The starting design is a nanobody modelled against the lysozyme inhibitor LprI-like N-terminal domain-containing protein from Paraburkholderia.

Starting design: QVQLQESGGGSVQAGGSLKLSCAASGRTISTYAIGWFRQAPGQDREFVATITDAGFTLYADSVKGRFTISRDNAKNTGYLQMNSLKPEDTAVYYCAAFRVTITSGGIIEFYWGQGTQVTVSS

Target: MAQELDKKFSEIEREVAIGDKDRRANGEPEATPYLKKAQANWKRYRDNQCYARTYEVGPASLRFVEFWDCMARVTRNRLNELTTANED

Structure prediction before any mutation:
């Protein structure tokens, strides 16, 4: 019962794109470009924060493990954010 | 399923260069990290380099500054450019494709290539 962040994001992206038809009809800015930029920026945050944490760890041989442990935690938090943000 | 095939290995003298390729099939790997690992006889596989799905790179200290990992998602392929090779770089090099899942505290989806030999002579 694995969940993938990219699949959840794609679901949200499709829903927002539907709403963009109404936004365009009302002369309002589309939301989809901002959603995409937010996810791209979140991936940059993920990578940089997890790299920064490896300098707190000693031997270089542990840096791969520590980096990917961080990646898993931050990805879980992001998936939770997207799941709860999608609820009324 | 993801199948990975490495190429570009061989023999080279110290100071030389090689470029390894990792061709993926069965599924696009654009959402996967790509990694290179190596294994000398009688040792466990050791981490060499990884590139995330967002393009961030991480290197083992022993190869930093000499090796460059890259990817071409349009070709479904990863690369490892190896410069200033040393005899201690001699190993079988394995490509891996992997990504994070929420059902574990780590990486649950790991696909390995068959390996390519790199031999560096003095």
């Amino acid at each position: 019962m694995a969940q993938e962040l990219d699949k959840k994001f794609s679901e949200i992206e499709r829903e927002v794109a539907i709403g963009d038809k109404d936004r365009r009809a009302n002369g309002e800015p589309e939301a989809t470009p901002y959603l995409k930029k937010a996810q791209a920026n979140w991936k940059r945050y993920r990578d940089n924060q997890c790299y920064a944490r490896t300098y707190e760890v000693g031997p270089a041989s542990l840096r791969f493990v520590e980096f990917w442990d961080c990646m898993a935690r931050v990805t879980r938090n992001r998936l939770n954010e997207l799941t709860t943000a999608n609820e009324d | 399923q993801v199948q990975l095939q490495e190429s570009g290995g061989g023999s080279v003298q110290a100071g030389g260069s090689l470029k390894l390729s990792c061709a993926a099939s069965g599924r696009t790997i654009s959402t996967y990290a790509i990694g290179w690992f190596r294994q000398a006889p009688g040792q466990d596989r050791e981490f060499v380099a990884t590139i995330t799905d967002a393009g961030f790179t991480l290197y083992a200290d022993s190869v930093k500054g000499r090796f460059t990992i890259s990817r071409d998602n349009a070709k479904n392929t990863g690369y490892l450019q190896m410069n200033s090779l040393k005899p201690e770089d001699t190993a079988v090099y394995y490509c891996a494709a992997f990504r994070v899942t929420i059902t574990s505290g780590g990486i649950i989806e790991f696909y390995w290539g068959q390996g390519t030999q790199v031999t560096v002579s003095s």

The nanobody sits on a mostly helical surface. Its CDR2 covers target Asp47, Tyr51 and Phe67, its framework meets target Arg63 and Phe64, and its CDR3 runs from target Phe64 to Leu79 while also touching the target's N-terminus. Numbering is sequential along each chain, not by an antibody scheme, and substitutions are always in the nanobody. All structures and outcomes are computed predictions, not laboratory measurements.

What does isoleucine do in place of Phe98, a CDR3 residue resting on target Phe64 and Trp68?

Result: The variant is superior by the score and becomes the current lead. Ile98 keeps both partners, nanobody Phe110 reaches target Phe64, and nanobody Ile102 gains a backbone hydrogen bond with target Gln3. A smaller side chain may let the loop settle.

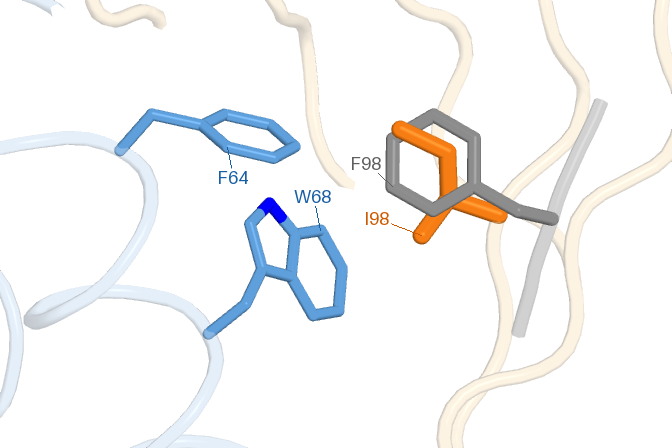
Isoleucine (orange) in place of Phe98 (gray), with target Phe64 and Trp68 (blue). Throughout, dashed lines are the polar contacts of just the one model drawn; the text follows the consensus of the predictions, so the two can differ.

What about leucine in place of Phe56, arginine in place of Ile102 and asparagine in place of Gly105? In CDR2, Phe56 covers target Asp47, Tyr51 and Phe67. In CDR3, Ile102 lies against target Thr75, Arg76 and Leu79, and Gly105's backbone hydrogen-bonds to that arginine.

Result: The modelled interaction gets weaker. Leu56 keeps its neighbours, but Arg102 only grazes target Glu4 and Asn105 has no lasting contact. Losing this hold on the helix probably contributes.

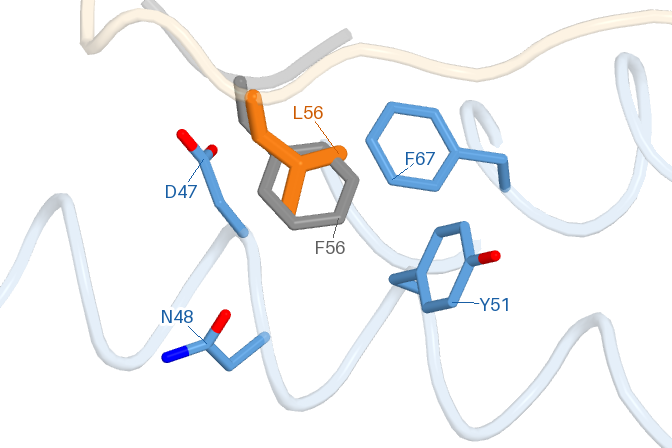
Leucine in place of Phe56, with target Asp47, Tyr51 and Phe67.

What follows from asparagine in place of Thr31, arginine in place of Phe56 and tryptophan in place of Val100? Thr31 in CDR1 touches target Asp6, and Val100 in CDR3 meets target Trp68, Met71, Ala72 and Thr75.

Result: The combination is expected to reduce affinity. Asn31 keeps its contact and Trp100 hydrogen-bonds to target Thr75, but Arg56 leaves target Phe67 while bonding to target Asn48. Nanobody Arg99 loses a salt bridge to target Glu4. The new bonds apparently fail to cover the losses.

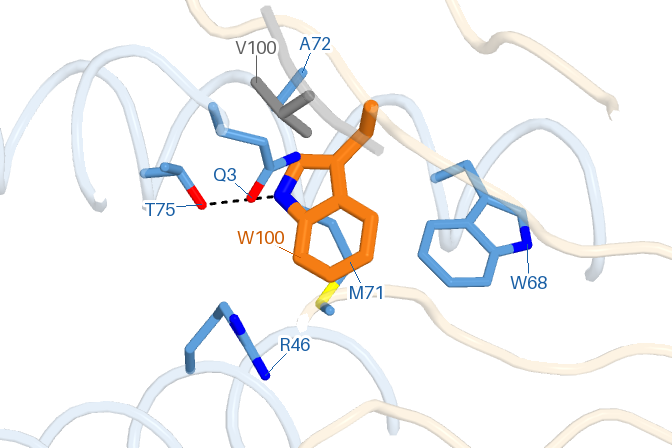
Tryptophan in place of Val100, with target Trp68, Met71, Ala72 and Thr75.

How does the design fare with tyrosine in place of Phe56 and valine in place of Ile98, both beside target aromatic rings?

Result: It is far inferior by the score. No reliable binding arrangement emerges, so contacts cannot explain why.

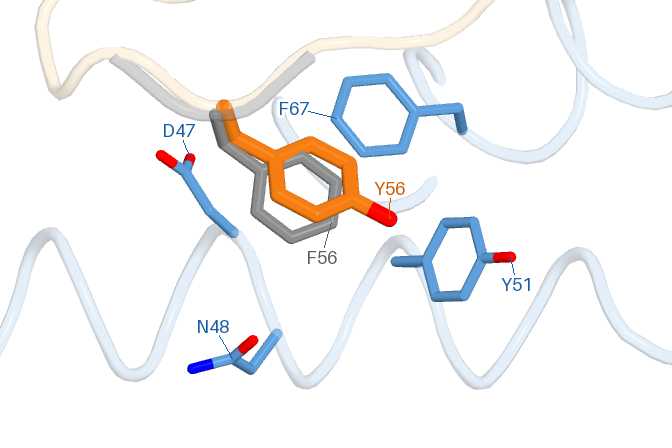
Tyrosine in place of Phe56, with target Asp47, Tyr51 and Phe67.

What does leucine in place of Phe56 do alone, against target Asp47, Tyr51 and Phe67?

Result: It makes a poorer predicted binder. Leucine touches the same residues, which suggests that a flat ring suits this aromatic patch better than a branched chain.

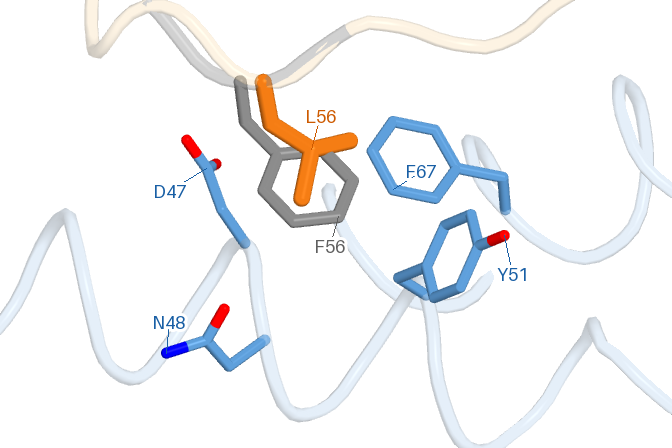
Leucine in place of Phe56, beside target Asp47, Asn48, Tyr51 and Phe67.

What about valine in place of Leu58 and serine in place of Thr101? Leu58 in CDR2 contacts target Tyr51 and Phe67, while Thr101 in CDR3 brushes target Gln3.

Result: The pair is inferior by the score. Ser101 remains marginal, and Val58 loses target Phe67, probably because it is too short.

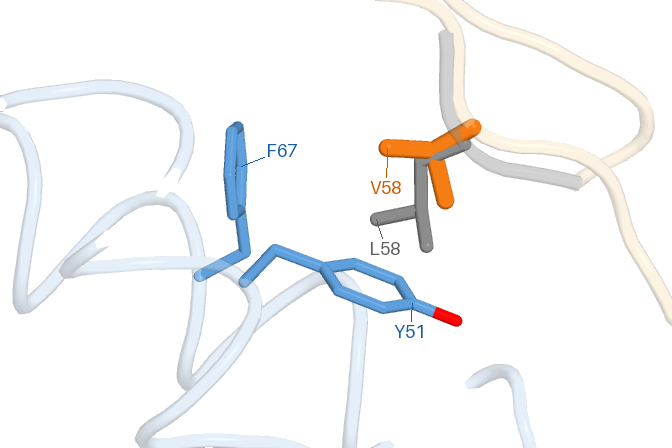
Valine in place of Leu58, with target Tyr51 and Phe67.

What happens with asparagine in place of Phe56, tryptophan in place of Ile98 and serine in place of Ile102? The first two positions face the target's aromatic rings, and the third the patch around target Leu79.

Result: The modelled interaction gets much weaker, and the nanobody cannot be placed with confidence. Swapping two hydrophobic contacts for polar groups while crowding another is a plausible cause.

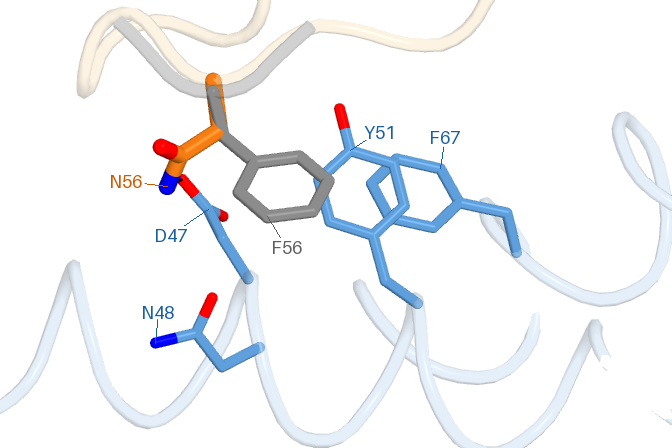
Asparagine in place of Phe56, with target Asp47, Tyr51 and Phe67.

What comes of tryptophan in place of Thr50 and methionine in place of Phe110? Thr50 in CDR2 skims target Trp68, and Phe110 in CDR3 rests on target Phe64.

Result: This round yields a far poorer predicted binder. Met110 keeps its partner and Trp50 reaches target Phe64 and Phe67, but nanobody Leu58 loses the latter. The bulky indole may displace its neighbour.

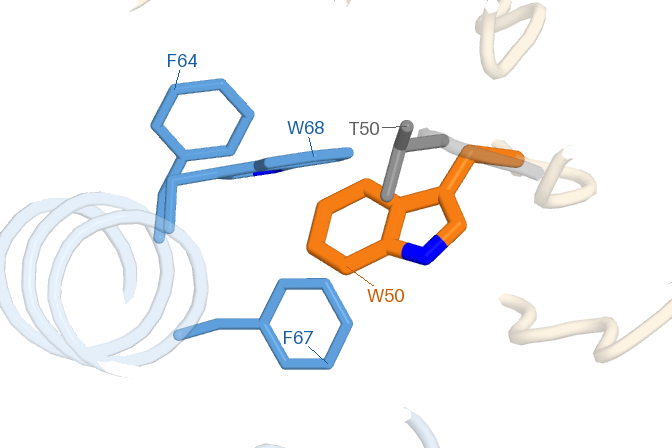
Tryptophan in place of Thr50, with target Phe64, Phe67 and Trp68.

What about tyrosine in place of Phe56, lysine in place of Thr101 and alanine in place of Gly105? These positions meet the target's Tyr51 patch, Gln3 and Arg76, respectively.

Result: Together they are expected to reduce affinity sharply. Tyr56 hydrogen-bonds to target Asn48 and leaves target Tyr51 and Phe67. Lys101 touches target Met1, and Ala105 loses the backbone bond. The lost ring packing may matter most.

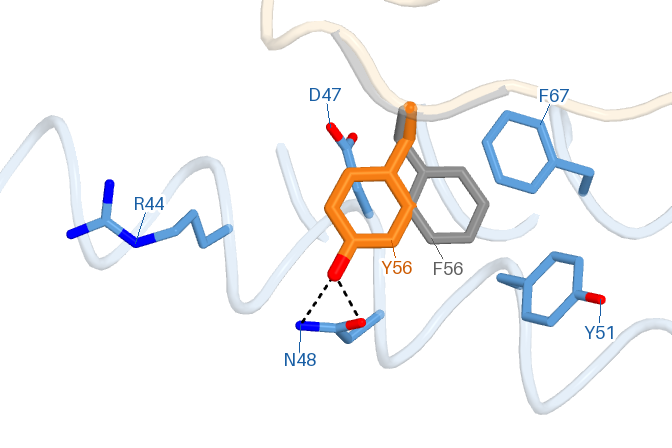
Tyrosine in place of Phe56, beside target Asp47, Asn48, Tyr51 and Phe67.

What follows from arginine in place of Leu58, glutamate in place of Gly105 and phenylalanine in place of Ile108? Leu58 meets target Tyr51 and Phe67, Gly105 bonds to target Arg76, and Ile108 in CDR3 touches target Trp68.

Result: By the score, the variant is far inferior. Its placement is uncertain, so no single substitution can be blamed.

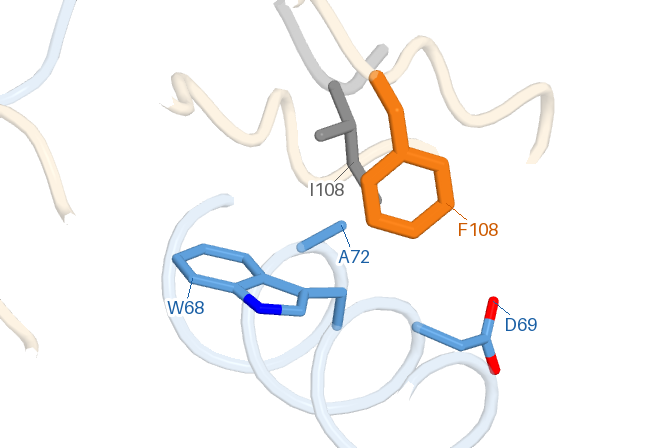
Phenylalanine in place of Ile108, overlaid on the earlier design's pose, with target Trp68, Asp69 and Ala72.

What does tyrosine in place of Phe56 do alone, adding one hydroxyl beside target Asp47, Tyr51 and Phe67?

Result: It gives a much poorer predicted binder, with no dependable pose. The site may be unable to bury a hydroxyl, and this substitution could account for both earlier rounds containing it.

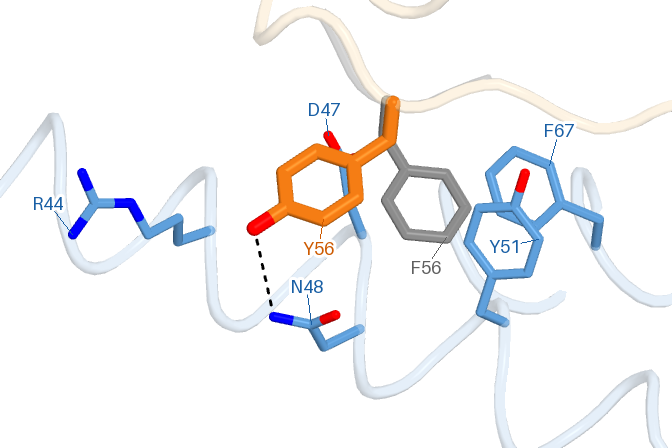
Tyrosine in place of Phe56, near target Arg44, Asp47, Tyr51 and Phe67.

What about phenylalanine in place of Leu58 and isoleucine in place of Val100? Leu58 lies on target Tyr51 and Phe67, and Val100 on target Trp68, Met71, Ala72 and Thr75.

Result: The modelled interaction gets stronger, and both join Ile98 in the current lead. Each keeps its partners. Phe58 adds target Arg63 and Phe64, while Ile100 adds target Met1 and Ala2, with a backbone hydrogen bond to the methionine. Modestly larger hydrophobic groups seem to fill the space better, though their separate effects are unknown.

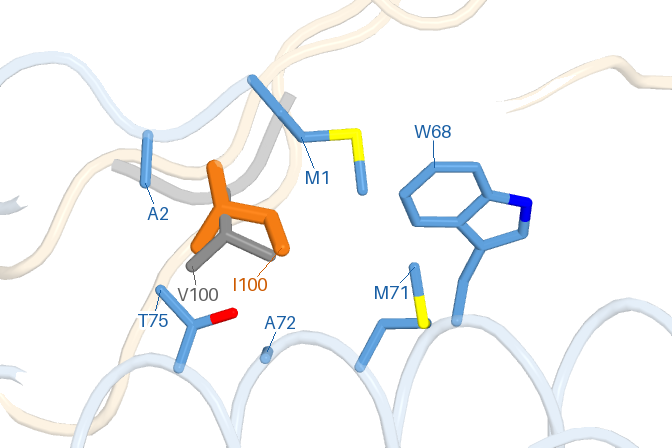
Isoleucine in place of Val100, with target Met1, Ala2, Trp68 and Met71.

What does leucine do in place of Ile102, which now touches target Glu4, Thr75, Arg76 and Leu79?

Result: Predicted binding is about unchanged, and the current lead keeps isoleucine. Leucine has the same partners and backbone hydrogen bond to target Glu4, so either shape seems to fit.

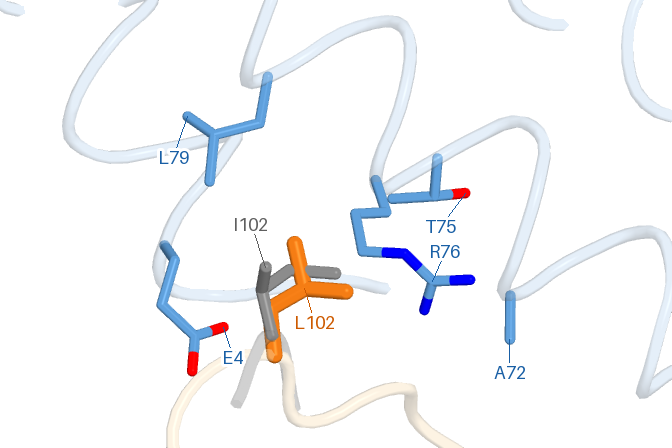
Leucine in place of Ile102, with target Glu4, Thr75, Arg76 and Leu79.

What happens with proline in place of Ile100, which spans the target's N-terminus and the helix bearing target Trp68?

Result: The substitution is expected to reduce affinity. Pro100 keeps the helix contacts but loses target Met1 and Ala2, and backbone bonds from nanobody Thr31 and Ile102 also disappear. Proline's rigid ring and missing amide hydrogen probably disrupt pairing with the target's N-terminus.

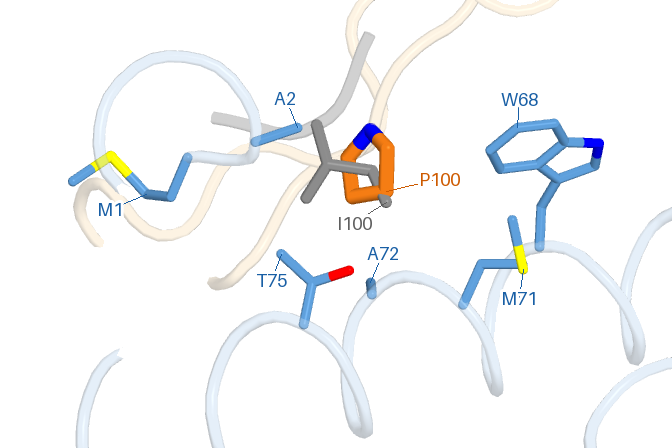
Proline in place of Ile100, with target Met1, Ala2, Trp68 and Met71.

What comes of isoleucine in place of Ala54, leucine in place of Ile102 and aspartate in place of Gly106? Ala54 in CDR2 touches target Lys43. In CDR3, Ile102 leans on the patch around target Arg76, a residue Gly106 just brushes.

Result: This is a better predicted binder, and all three enter the current lead. Ile54 extends to target Arg44 and Asp47, Leu102 adds target Ala2, and Asp106 forms a salt bridge with target Arg76. Since Leu102 alone is neutral, the gain probably involves position 54, position 106 or both.

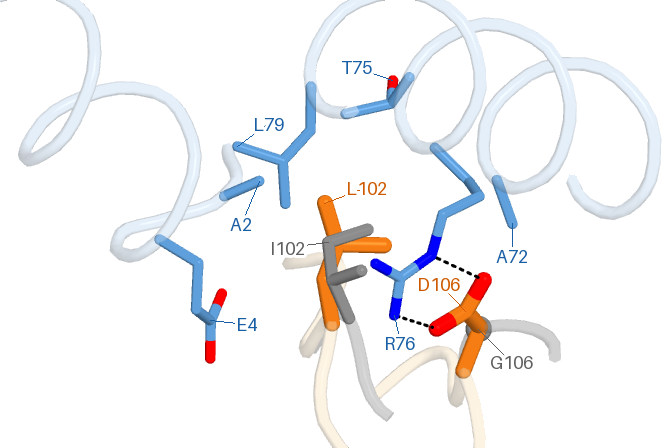
Leucine in place of Ile102 and aspartate in place of Gly106, with target Glu4, Thr75, Arg76 and Leu79.

What about phenylalanine in place of Ile29, valine in place of Thr50 and glutamate in place of Arg99? Ile29 in CDR1 has no stable target partner, Thr50 skims target Trp68, and Arg99 in CDR3 touches target Met1.

Result: The variant is about level by the score, so the current lead stands. Contacts stay the same, suggesting that these positions tolerate some variation.

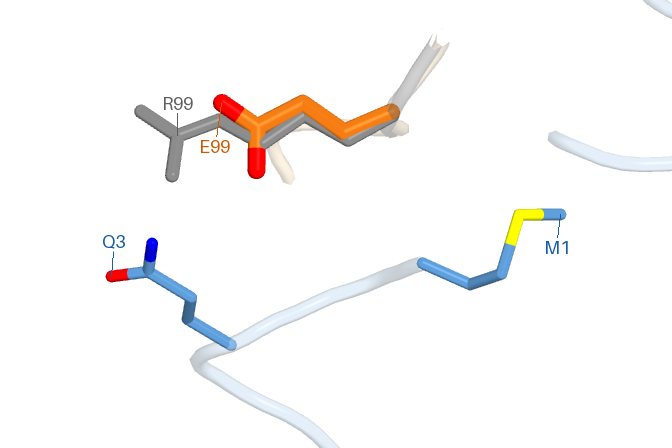
Glutamate in place of Arg99, with target Met1 and Gln3.

The best design overall carries Ile54, Phe58, Ile98, Ile100, Leu102 and Asp106. It is a far better predicted binder than the start, with a confidently modelled interface.

Final design: QVQLQESGGGSVQAGGSLKLSCAASGRTISTYAIGWFRQAPGQDREFVATITDIGFTFYADSVKGRFTISRDNAKNTGYLQMNSLKPEDTAVYYCAAIRITLTSGDIIEFYWGQGTQVTVSS

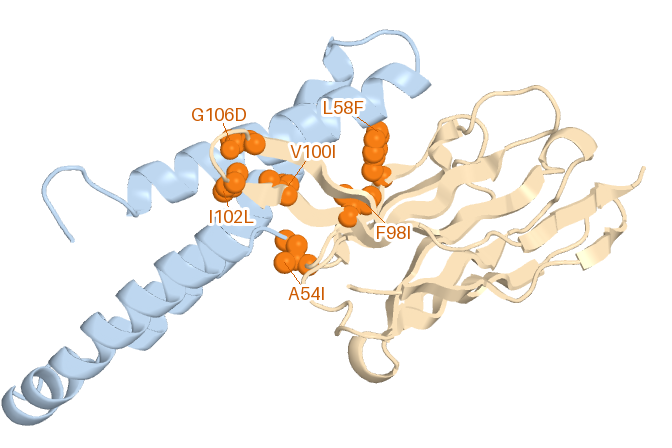
The whole final complex, with the target pale blue, the nanobody pale orange and the substituted side chains as orange spheres.

For this target, the predictions favor hydrophobic cover over its Tyr51, Phe64, Phe67 and Trp68. In the nanobody, that means phenylalanine at 56 and 58 and isoleucine at 98, supported by Phe37, Phe47, Ile108 and Phe110. They also favor a design with isoleucine at 54 and 100, and leucine or isoleucine at 102, keeping backbone bonds to the target's N-terminus. Acidic groups meet the target's basic residues: nanobody Asp53 pairs with target Lys43 and Arg46, nanobody Asp61 with target Arg63, and nanobody Asp106 with target Arg76.

The predictions disfavor leucine and especially tyrosine at nanobody position 56, and proline at 100. On weaker evidence from combined substitutions, they also argue against tryptophan at 50, 98 or 100, polar side chains at 56, 58 or 102, valine at 58, and replacing Gly105.